# Fitting an antibody to a patch of strands on a bacterial antiterminator

A site made of beta strands and a short turn poses a mixed chemical problem. Greasy side chains need covering, while the charges and backbone groups beside them need new partners if they lose their water. Here an antibody Fv faces such a site on a bacterial transcriptional antiterminator.

Target sequence: MDSYRPIACDLHDYLEIACLYRYRLLLELEDGVRFEAEARTTHTRAVRPGGGKEEYLEVAVEGATLLLRLDRLLAITALTEAALFGRIRLREEACSRASGMPSSHLGN

Starting Fv: VH: QVQLVQSGAEVKKPGASVKVSCKAFGYTFTDSSIHWVRQAPGQGLEWVGWIIIFNGMTNYAQKFQGRVTMTRDTSISTAYMELSRLRSDDTAVYYCARFDLVRPYTDIWGQGTMVTVSS VL: DIQMTQSPSSVSASVGDRVTIACRASESVGNKLNWYQQRPGKAPQLLIYAATNLGSGVPSRFSGSGSGTDFTLTINSLQPEDFATYYCQQYSASRRTFGGGTKLEIK

This is the structural model for those sequences.
């Protein structure tokens, strides 16, 4: 079982906006796969071995429902006209903003 | 520059199968789905099904369930539609299409593949 | 599957006329309805998406209206190049369906 790695807390607002307004998104997965989907809702599920929770984005592709683990998403881009955001990178790694080092300088 | 290019015309006997290809150019193939639509001579458009390219999931019109198989090969950006147990009323032009509603909203259609089924 | 019924099946009209084509769905499709134009010997082209929005490059003489089950395509000053067959298509259900088509003949 792959360990779930939560996305940054403040990034959940973009997912909520996308789901509220049923945005069409371009979804970029960590493995380089890209596809378009309609945002539907989010889910939280308990991890079976104990501890933690896994978070998912429910989307529709051609009307078929897919569940995507949030930690497997690299970025989302709102394609809906007049959307409240453009491209949002969800995989901002563990470099603390309080460290005094920009994340672009750490092993980039 | 975005285009879909289909394989050439086919002539088949009843009971045979046909496999039509659709090669994508000028975009990231896995971004979208491919739909197949047919048109019998002098008749209207009939949706056959779709395939979601990144995962291979398919859905088919009810009348084609059990006779159609849609596949893709992402290494060569090509989608396929195979129709089995052909009948004379399967004679049609078969189109592949990308119906993605990306801004600006457009669709892209292949040139069509004529499949003729005759004894 | 959702059945799409177009009427009329054909219409003859003169250049400059206003032409209206209807499409009815067997159940609500919300606004998830497209209109396609197909000229003879050509692949179809998107004309209207989401019931009311012009596709890219589509002249403003075309308009779409309706929601739910009843939809209308209107051409407000018929031109010679509008000789074509018009199809509605719902995409509310995963299994898409087309209407039977309306052939527009210019007289």
């Amino acid at each position: 079982m792959d360990s779930y790695r939560p996305i940054a807390c403040d990034l959940h607002d973009y997912l909520e906006i996308a789901c509220l307004y049923r945005y069409r998104l371009l979804l970029e997965l960590e493995d380089g796969v890209r596809f378009e989907a309609e945002a539907r809702t989010t889910h939280t599920r308990a991890v079976r071995p104990g501890g933690g929770k896994e978070e998912y984005l429910e989307v529709a592709v051609e009307g078929a429902t897919l569940l995507l683990r949030l930690d497997r998403l690299l970025a989302i881009t709102a394609l809906t006209e007049a959307a409240l955001f453009g491209r949002i990178r969800l995989r901002e790694e563990a470099c603390s903003r309080a460290s005094g080092m920009p994340s672009s300088h750490l092993g980039n | 520059q975005v285009q879909l290019v289909q394989s050439g015309a086919e002539v088949k006997k009843p009971g045979a199968s046909v496999k039509v290809s659709c090669k994508a150019f000028g975009y990231t193939f896995t971004d979208s789905s491919i739909h197949w639509v047919r048109q019998a001579p002098g008749q209207g458009l009939e949706w056959v099904g779709w395939i979601i390219i990144f995962n291979g999931m398919t859905n088919y019109a009810q009348k084609f369930q059990g006779r159609v198989t849609m596949t893709r090969d992402t290494s060569i950006s090509t989608a396929y539609m195979e129709l089995s147990r052909l009948r004379s009323d399967d004679t049609a032009v078969y189109y592949c299409a990308r119906f993605d509603l990306v801004r600006p909203y457009t669709d892209i259609w292949g040139q069509g593949t004529m499949v003729t089924v005759s004894s | 599957d959702i059945q799409m019924t177009q009427s009329p099946s054909s219409v003859s009209a003169s250049v400059g006329d206003r032409v209206t084509i209807a499409c009815r769905a067997s159940e609500s499709v919300g606004n998830k309805l497209n209109w396609y134009q197909q000229r003879p010997g050509k692949a179809p082209q998107l004309l209207i998406y989401a019931a009311t929005n012009l596709g890219s490059g589509v002249p403003s003489r075309f308009s779409g209206s309706g929601s739910g089950t009843d939809f209308t395509l209107t051409i407000n000053s018929l031109q010679p190049e509008d000789f074509a067959t018009y199809y509605c298509q719902q995409y509310s259900a995963s299994r898409r369906t087309f209407g039977g088509g309306t052939k527009l003949e210019i007289k």

All structures and binding effects described here come from computer prediction, with none measured at the bench. Antibody residues carry H: or L: for the heavy or light chain and are numbered sequentially along each. Residues without a prefix belong to the target.

In the starting model, H:S33, H:H35, H:W50 and L:R96 surround E62 in the target's turn, with L:S94 alongside. H:I52 rests against V61, and H:F54 covers V33, F35 and L66. Salt bridges join H:D31 to R34 and L:K32 to E38. Each design mutates the current lead, meaning the best sequence so far, and is compared with it.

## 1. H:F54W

Predicted affinity falls with H:F54W, so the starting Fv remains the current lead. The phenylalanine, in CDR-H2, lies against hydrophobic V33, F35 and L66, whereas the tryptophan variant cannot be placed reliably. Tryptophan is also aromatic, but its larger ring system may fit this patch less well.

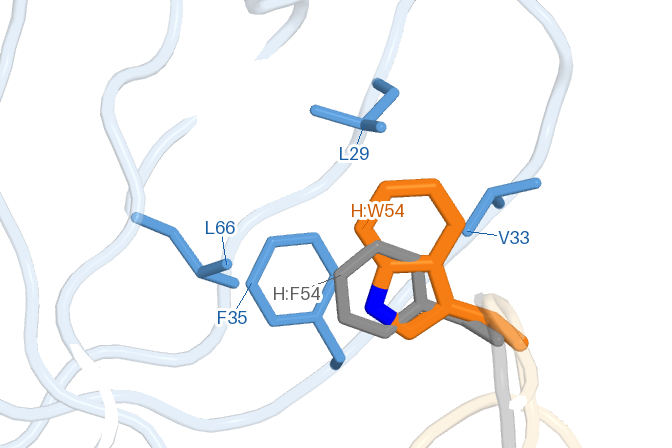
H:F54W overlaid on the lead's pose, with the old side chain gray, the new one orange, and target residues L29, V33, F35 and L66 blue. In every panel, a dashed line is a polar contact in that particular model; a bond that most other predictions lack is treated as absent in the text.

## 2. H:F54Y and H:L101Y

Combining H:F54Y with H:L101Y makes the modelled interface deteriorate sharply, leaving no dependable pose. Tyrosine at H:54 would bring a hydroxyl to a greasy surface. H:L101, in CDR-H3, has no stable target contact at this stage, but a ring there could crowd its neighbours. Either mutation could be responsible.

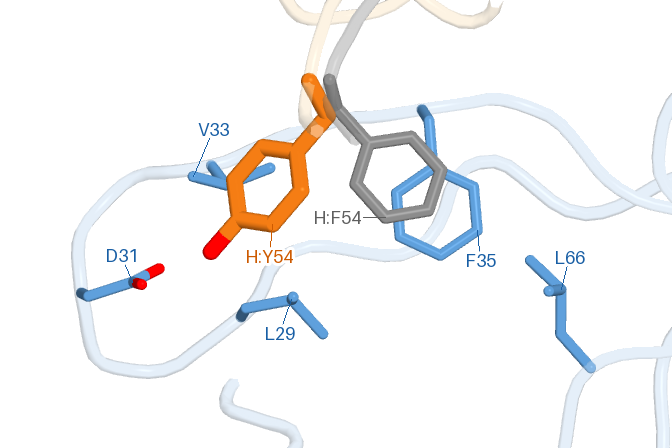
H:F54Y overlaid on the lead's pose, beside target residues L29, D31, V33, F35 and L66.

## 3. H:D31N and H:P104L

With H:D31N and H:P104L, predicted affinity rises, and this design becomes the current lead. In CDR-H1, the aspartate's salt bridge to R34 and backbone hydrogen bond with E36 give way to an asparagine that leans on R34 and hydrogen-bonds to its backbone. In CDR-H3, leucine reaches E36, where proline had no lasting contact.

The whole pose shifts too. H:F54 gains L29, and H:I52 and H:F99 settle against E62, while H:S33 and H:H35 keep only their hydrogen bonds to it. H:D100 no longer sits near the like charge of E36. Better packing and less repulsion plausibly outweigh the lost salt bridge, though neither mutation can take the credit alone.

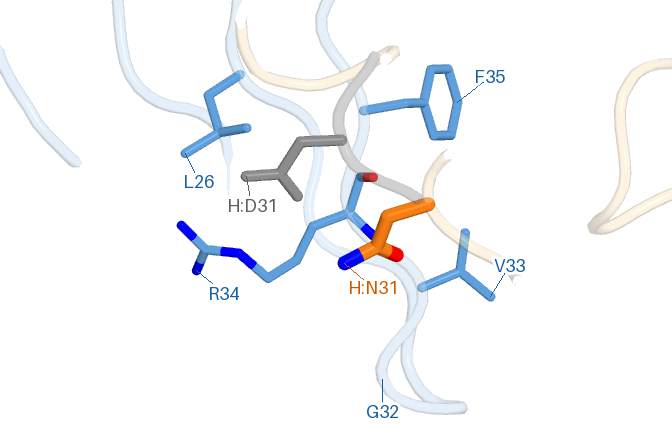
H:D31N beside target residues L26, G32, V33, R34 and F35.

## 4. H:N31F and H:L104H

The pair H:N31F and H:L104H sends predicted affinity steeply down. Phenylalanine touches L26 and R34, but gives up the hydrogen bond to the R34 backbone. Histidine loses leucine's contact with E36. Elsewhere, H:I52 parts from E62, H:F54 from L29 and H:L101 from F35, suggesting that the disturbance spreads across the site.

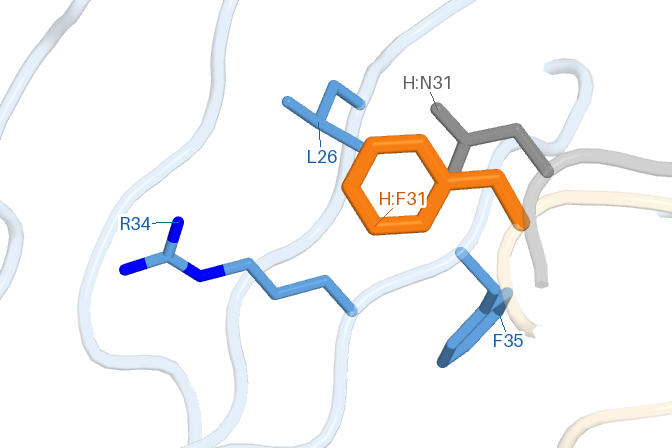
H:N31F near target L26, R34 and F35, with the lead overlaid on the variant's pose.

## 5. L:S94Y

L:S94Y causes a large fall in predicted affinity. This CDR-L3 serine sits against G63 and A64 in the turn, and with tyrosine the binding arrangement becomes uncertain. Such small target residues let a loop approach closely, probably leaving little room for a ring.

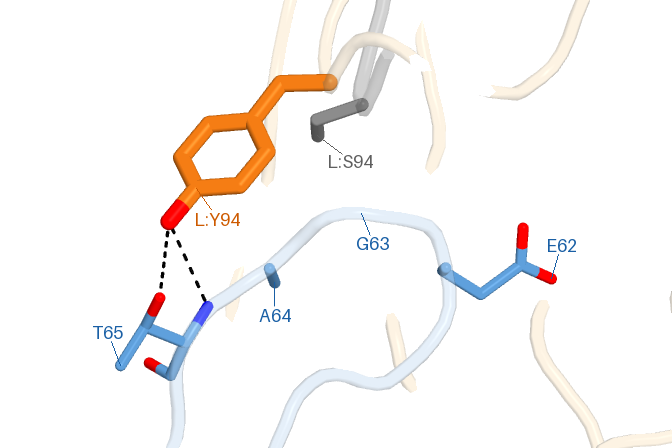
L:S94Y beside target residues E62, G63, A64 and T65.

## 6. H:S33N and L:S94G

The modelled interface deteriorates badly under H:S33N and L:S94G. In the lead, H:S33 hydrogen-bonds to E62 and L:S94 meets G63 and A64; the variant has no trustworthy pose. Asparagine may be too long to reproduce that bond, or glycine may loosen the light-chain loop.

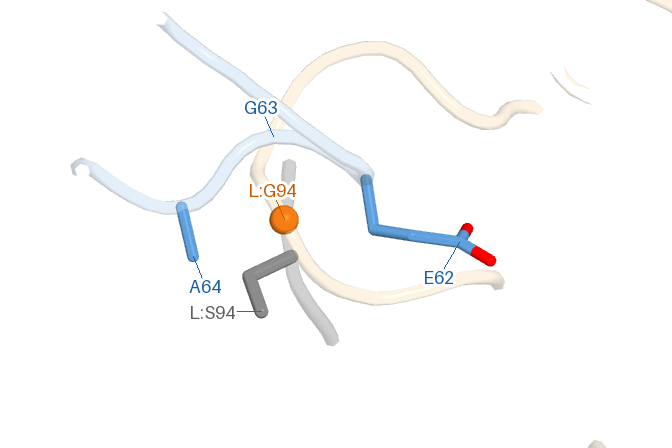
L:S94G overlaid on the lead's pose, near target E62, G63 and A64.

## 7. H:H35R

Predicted affinity drops a long way with H:H35R. The histidine hydrogen-bonds to E62, and although arginine could in principle pair with that carboxylate, no convincing complex emerges. E62 already has L:R96 as a partner, so another long, positive side chain may crowd the pocket.

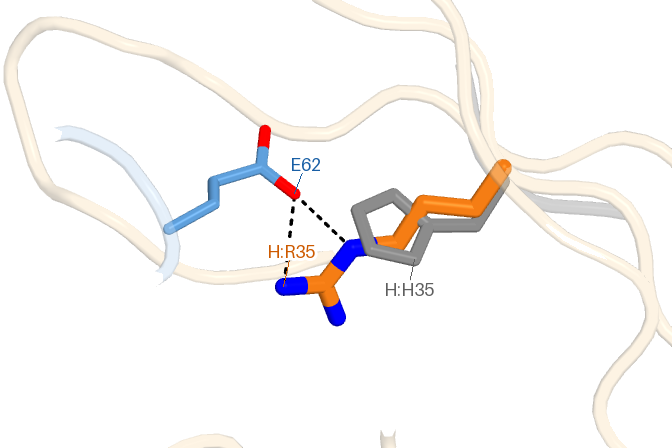
H:H35R beside target E62.

## 8. H:W50K

H:W50K makes the modelled interface much worse. The CDR-H2 tryptophan lays its broad face against E62 and A64, and with lysine the Fv finds no settled position. A positive charge near E62 apparently cannot substitute for a rigid aromatic wall.

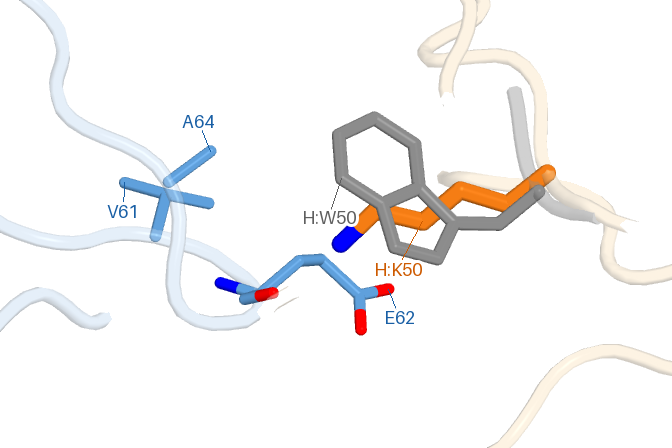
H:W50K overlaid on the lead's pose, with target V61, E62 and A64.

## 9. L:S92L and L:S94A

The modelled interface improves with L:S92L and L:S94A, and both are carried forward. Leucine only grazes G63, as serine did, and alanine keeps the contacts with G63 and A64. The contacts therefore do not explain the gain. Shedding a hydroxyl may make burial beside the turn cheaper, but neither mutation is tested alone.

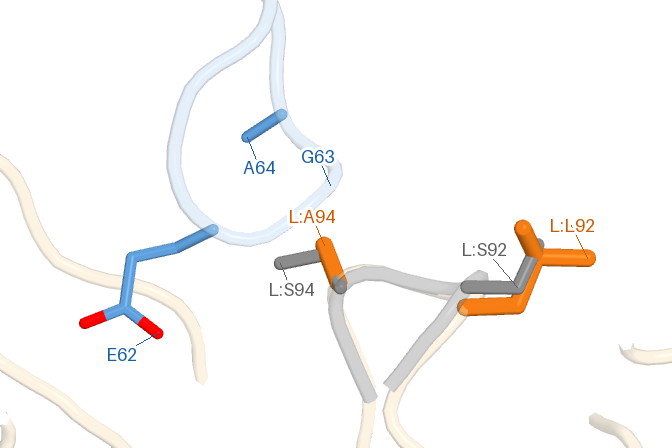
L:S94A and L:S92L near target E62, G63 and A64.

## 10. H:L101E and L:R96N

Together, H:L101E and L:R96N lower predicted affinity greatly. In the lead, H:L101 touches F35 and E62 and shares a backbone hydrogen bond with E36. L:R96 holds E62 through a salt bridge and a hydrogen bond to its backbone. The variant's pose is unresolved, but removing a positive charge and adding a negative one near a glutamate is likely unfavorable.

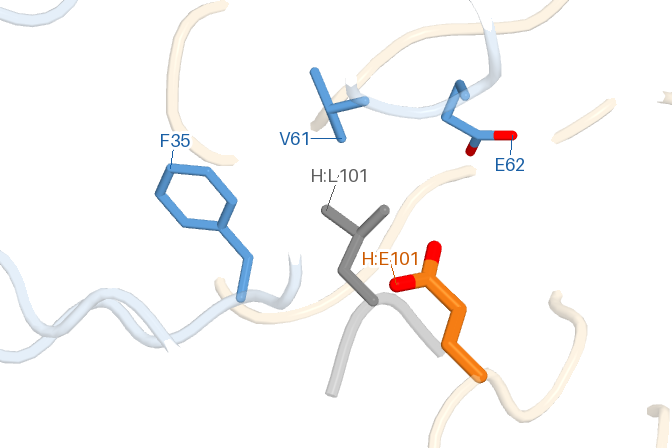
H:L101E overlaid on the lead's pose, beside target F35, V61 and E62.

## 11. H:N59D

After H:N59D, predicted affinity falls sharply. This CDR-H2 asparagine has no persistent target contact, and the variant yields no reliable pose, so contacts offer no explanation. One possibility is that added negative charge is unwelcome on the surface that receives E62.

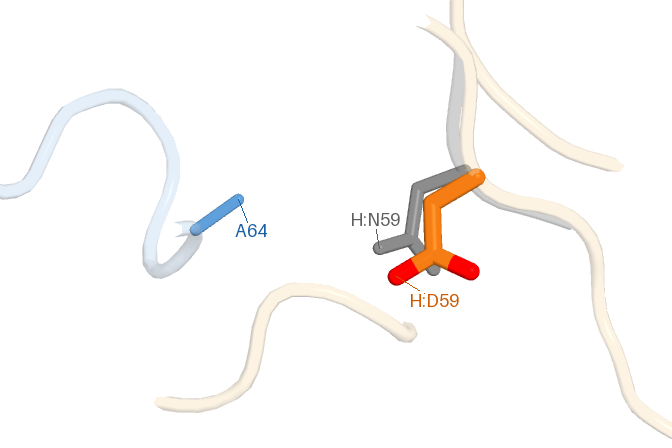
H:N59D shown with target A64.

## 12. H:W50K and H:V102R

A design carrying H:W50K and H:V102R has a far poorer modelled interface, with no clear placement. It removes the tryptophan beside E62 and A64, and puts a positive charge where valine touched the positive R34. H:W50K was already very costly alone in design 8, so the arginine's own effect is unknown.

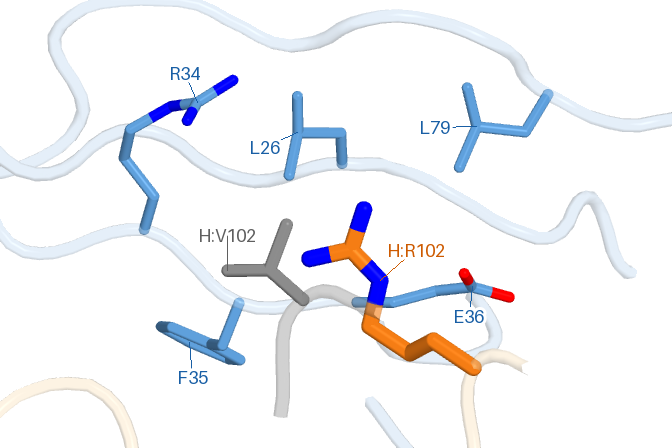
H:V102R overlaid on the lead's pose, among target L26, R34, F35, E36 and L79.

## 13. H:W50I and H:M57Q

Predicted affinity plunges with H:W50I and H:M57Q, and the pose becomes uncertain. Isoleucine is hydrophobic but probably too small to cover E62 and A64 as tryptophan does. Glutamine adds polarity where methionine brushes V61, A64, T65 and L66. The two effects cannot be separated.

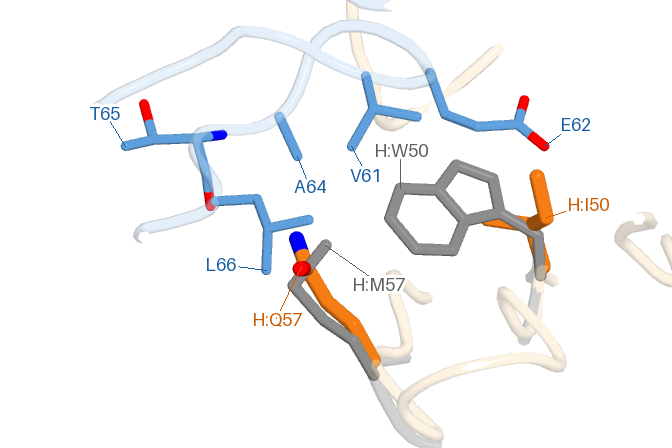
H:W50I and H:M57Q overlaid on the lead's pose, near target V61, E62, A64, T65 and L66.

## 14. H:H35G

With H:H35G, the modelled interface deteriorates severely. Glycine has no side chain to hydrogen-bond with E62, and the complex is no longer well defined. Since arginine also fares poorly here, the position seems to need histidine's particular reach and shape.

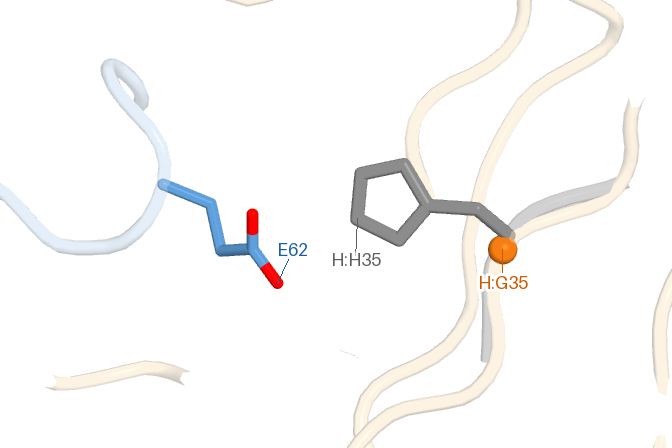
H:H35G overlaid on the lead's pose, beside target E62.

## 15. H:F54M

H:F54M brings a steep fall in predicted affinity. The lead's phenylalanine spans L29, V33, F35 and L66, while the methionine variant lacks a credible pose. Both side chains are hydrophobic, so this result and design 1 suggest that a flat ring of this size matters.

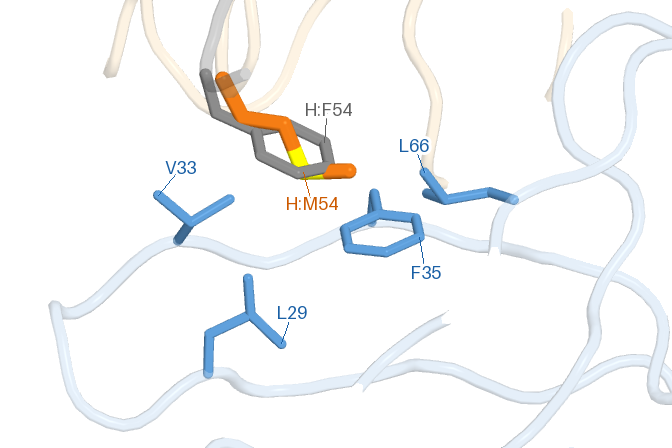
H:F54M among target residues L29, V33, F35 and L66.

## 16. H:N55A

Predicted affinity rises with H:N55A, which joins the current lead. Asparagine and alanine both make only glancing contact with L66, leaving the gain unexplained by contacts. Removing a polar amide next to H:F54 may suit the hydrophobic surroundings or the shape of CDR-H2.

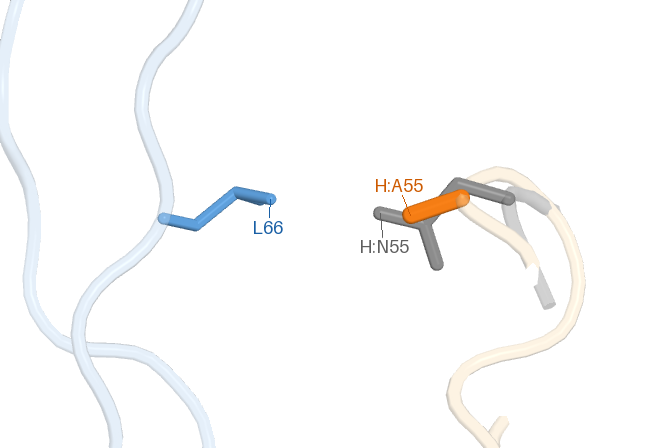
H:N55A beside target L66.

## 17. H:N31P and H:F54V

Pairing H:N31P with H:F54V leaves the modelled interface far worse and the pose in doubt. Proline replaces the residue bonded to the R34 backbone, cannot donate a hydrogen bond and constrains the loop. Valine is probably too short to span L29, V33, F35 and L66. Either loss could suffice.

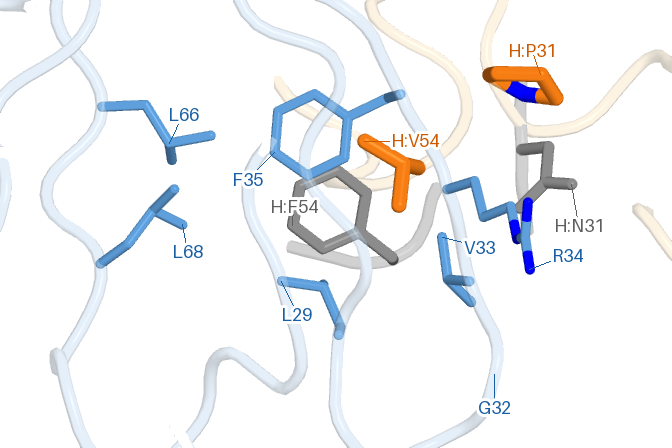
H:F54V and H:N31P with target L29, G32, V33, R34, F35, L66 and L68.

## 18. H:T30K and H:N31D

Predicted affinity falls heavily with H:T30K and H:N31D. Local contacts do not show why: lysine meets V33 more fully than threonine did, and aspartate keeps asparagine's contacts with R34. Farther away, H:M57 loses L66, H:F99 loses E62 and H:L101 loses F35, while H:D100 again approaches E36. These changes may outweigh new packing of H:S33 against E62 and H:V102 against R24.

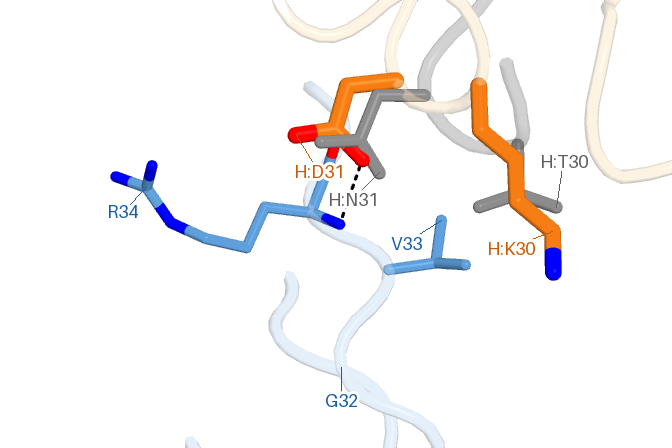
H:N31D and H:T30K beside target G32, V33 and R34.

## What this target wants from a binder

Design 16 ranks highest, carrying H:D31N, H:N55A, H:P104L, L:S92L and L:S94A. Its predicted affinity is far above the starting Fv's, although its interface is modelled with only moderate confidence.

Its sequence: VH: QVQLVQSGAEVKKPGASVKVSCKAFGYTFTNSSIHWVRQAPGQGLEWVGWIIIFAGMTNYAQKFQGRVTMTRDTSISTAYMELSRLRSDDTAVYYCARFDLVRLYTDIWGQGTMVTVSS VL: DIQMTQSPSSVSASVGDRVTIACRASESVGNKLNWYQQRPGKAPQLLIYAATNLGSGVPSRFSGSGSGTDFTLTINSLQPEDFATYYCQQYLAARRTFGGGTKLEIK

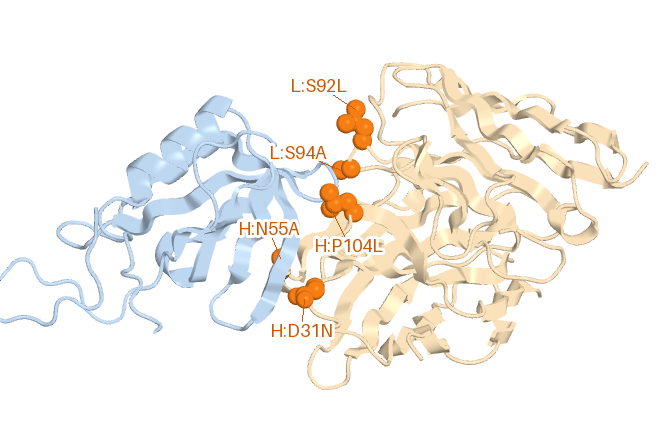
The final complex, with the target pale blue, the Fv pale orange, and side chains that differ from the start as orange spheres.

The predictions favor a closely fitted pocket around E62. H:S33 and H:H35 supply hydrogen bonds, L:R96 supplies the countercharge, and H:W50, H:I52, H:F99 and H:L101 form aromatic and aliphatic walls. On the neighbouring patch of L29, V33, F35 and L66, they favor phenylalanine at H:54 over larger or more flexible substitutes.

Along the strand from R34 to E36, the preferred design has a neutral amide at H:31, a backbone hydrogen bond from H:L101, and aliphatic side chains at H:102 and H:104. Alanine suits H:55 and, with leucine at L:92, also L:94. The preferences at H:31, H:104 and these light-chain positions rest mainly on paired mutations.

The models argue against bulk at L:94, aspartate at H:59, a more negative pocket around E62, and any of the tested replacements for H:H35, H:W50 or H:F54. Even a complementary charge is predicted to be a poor trade for a side chain that already fits.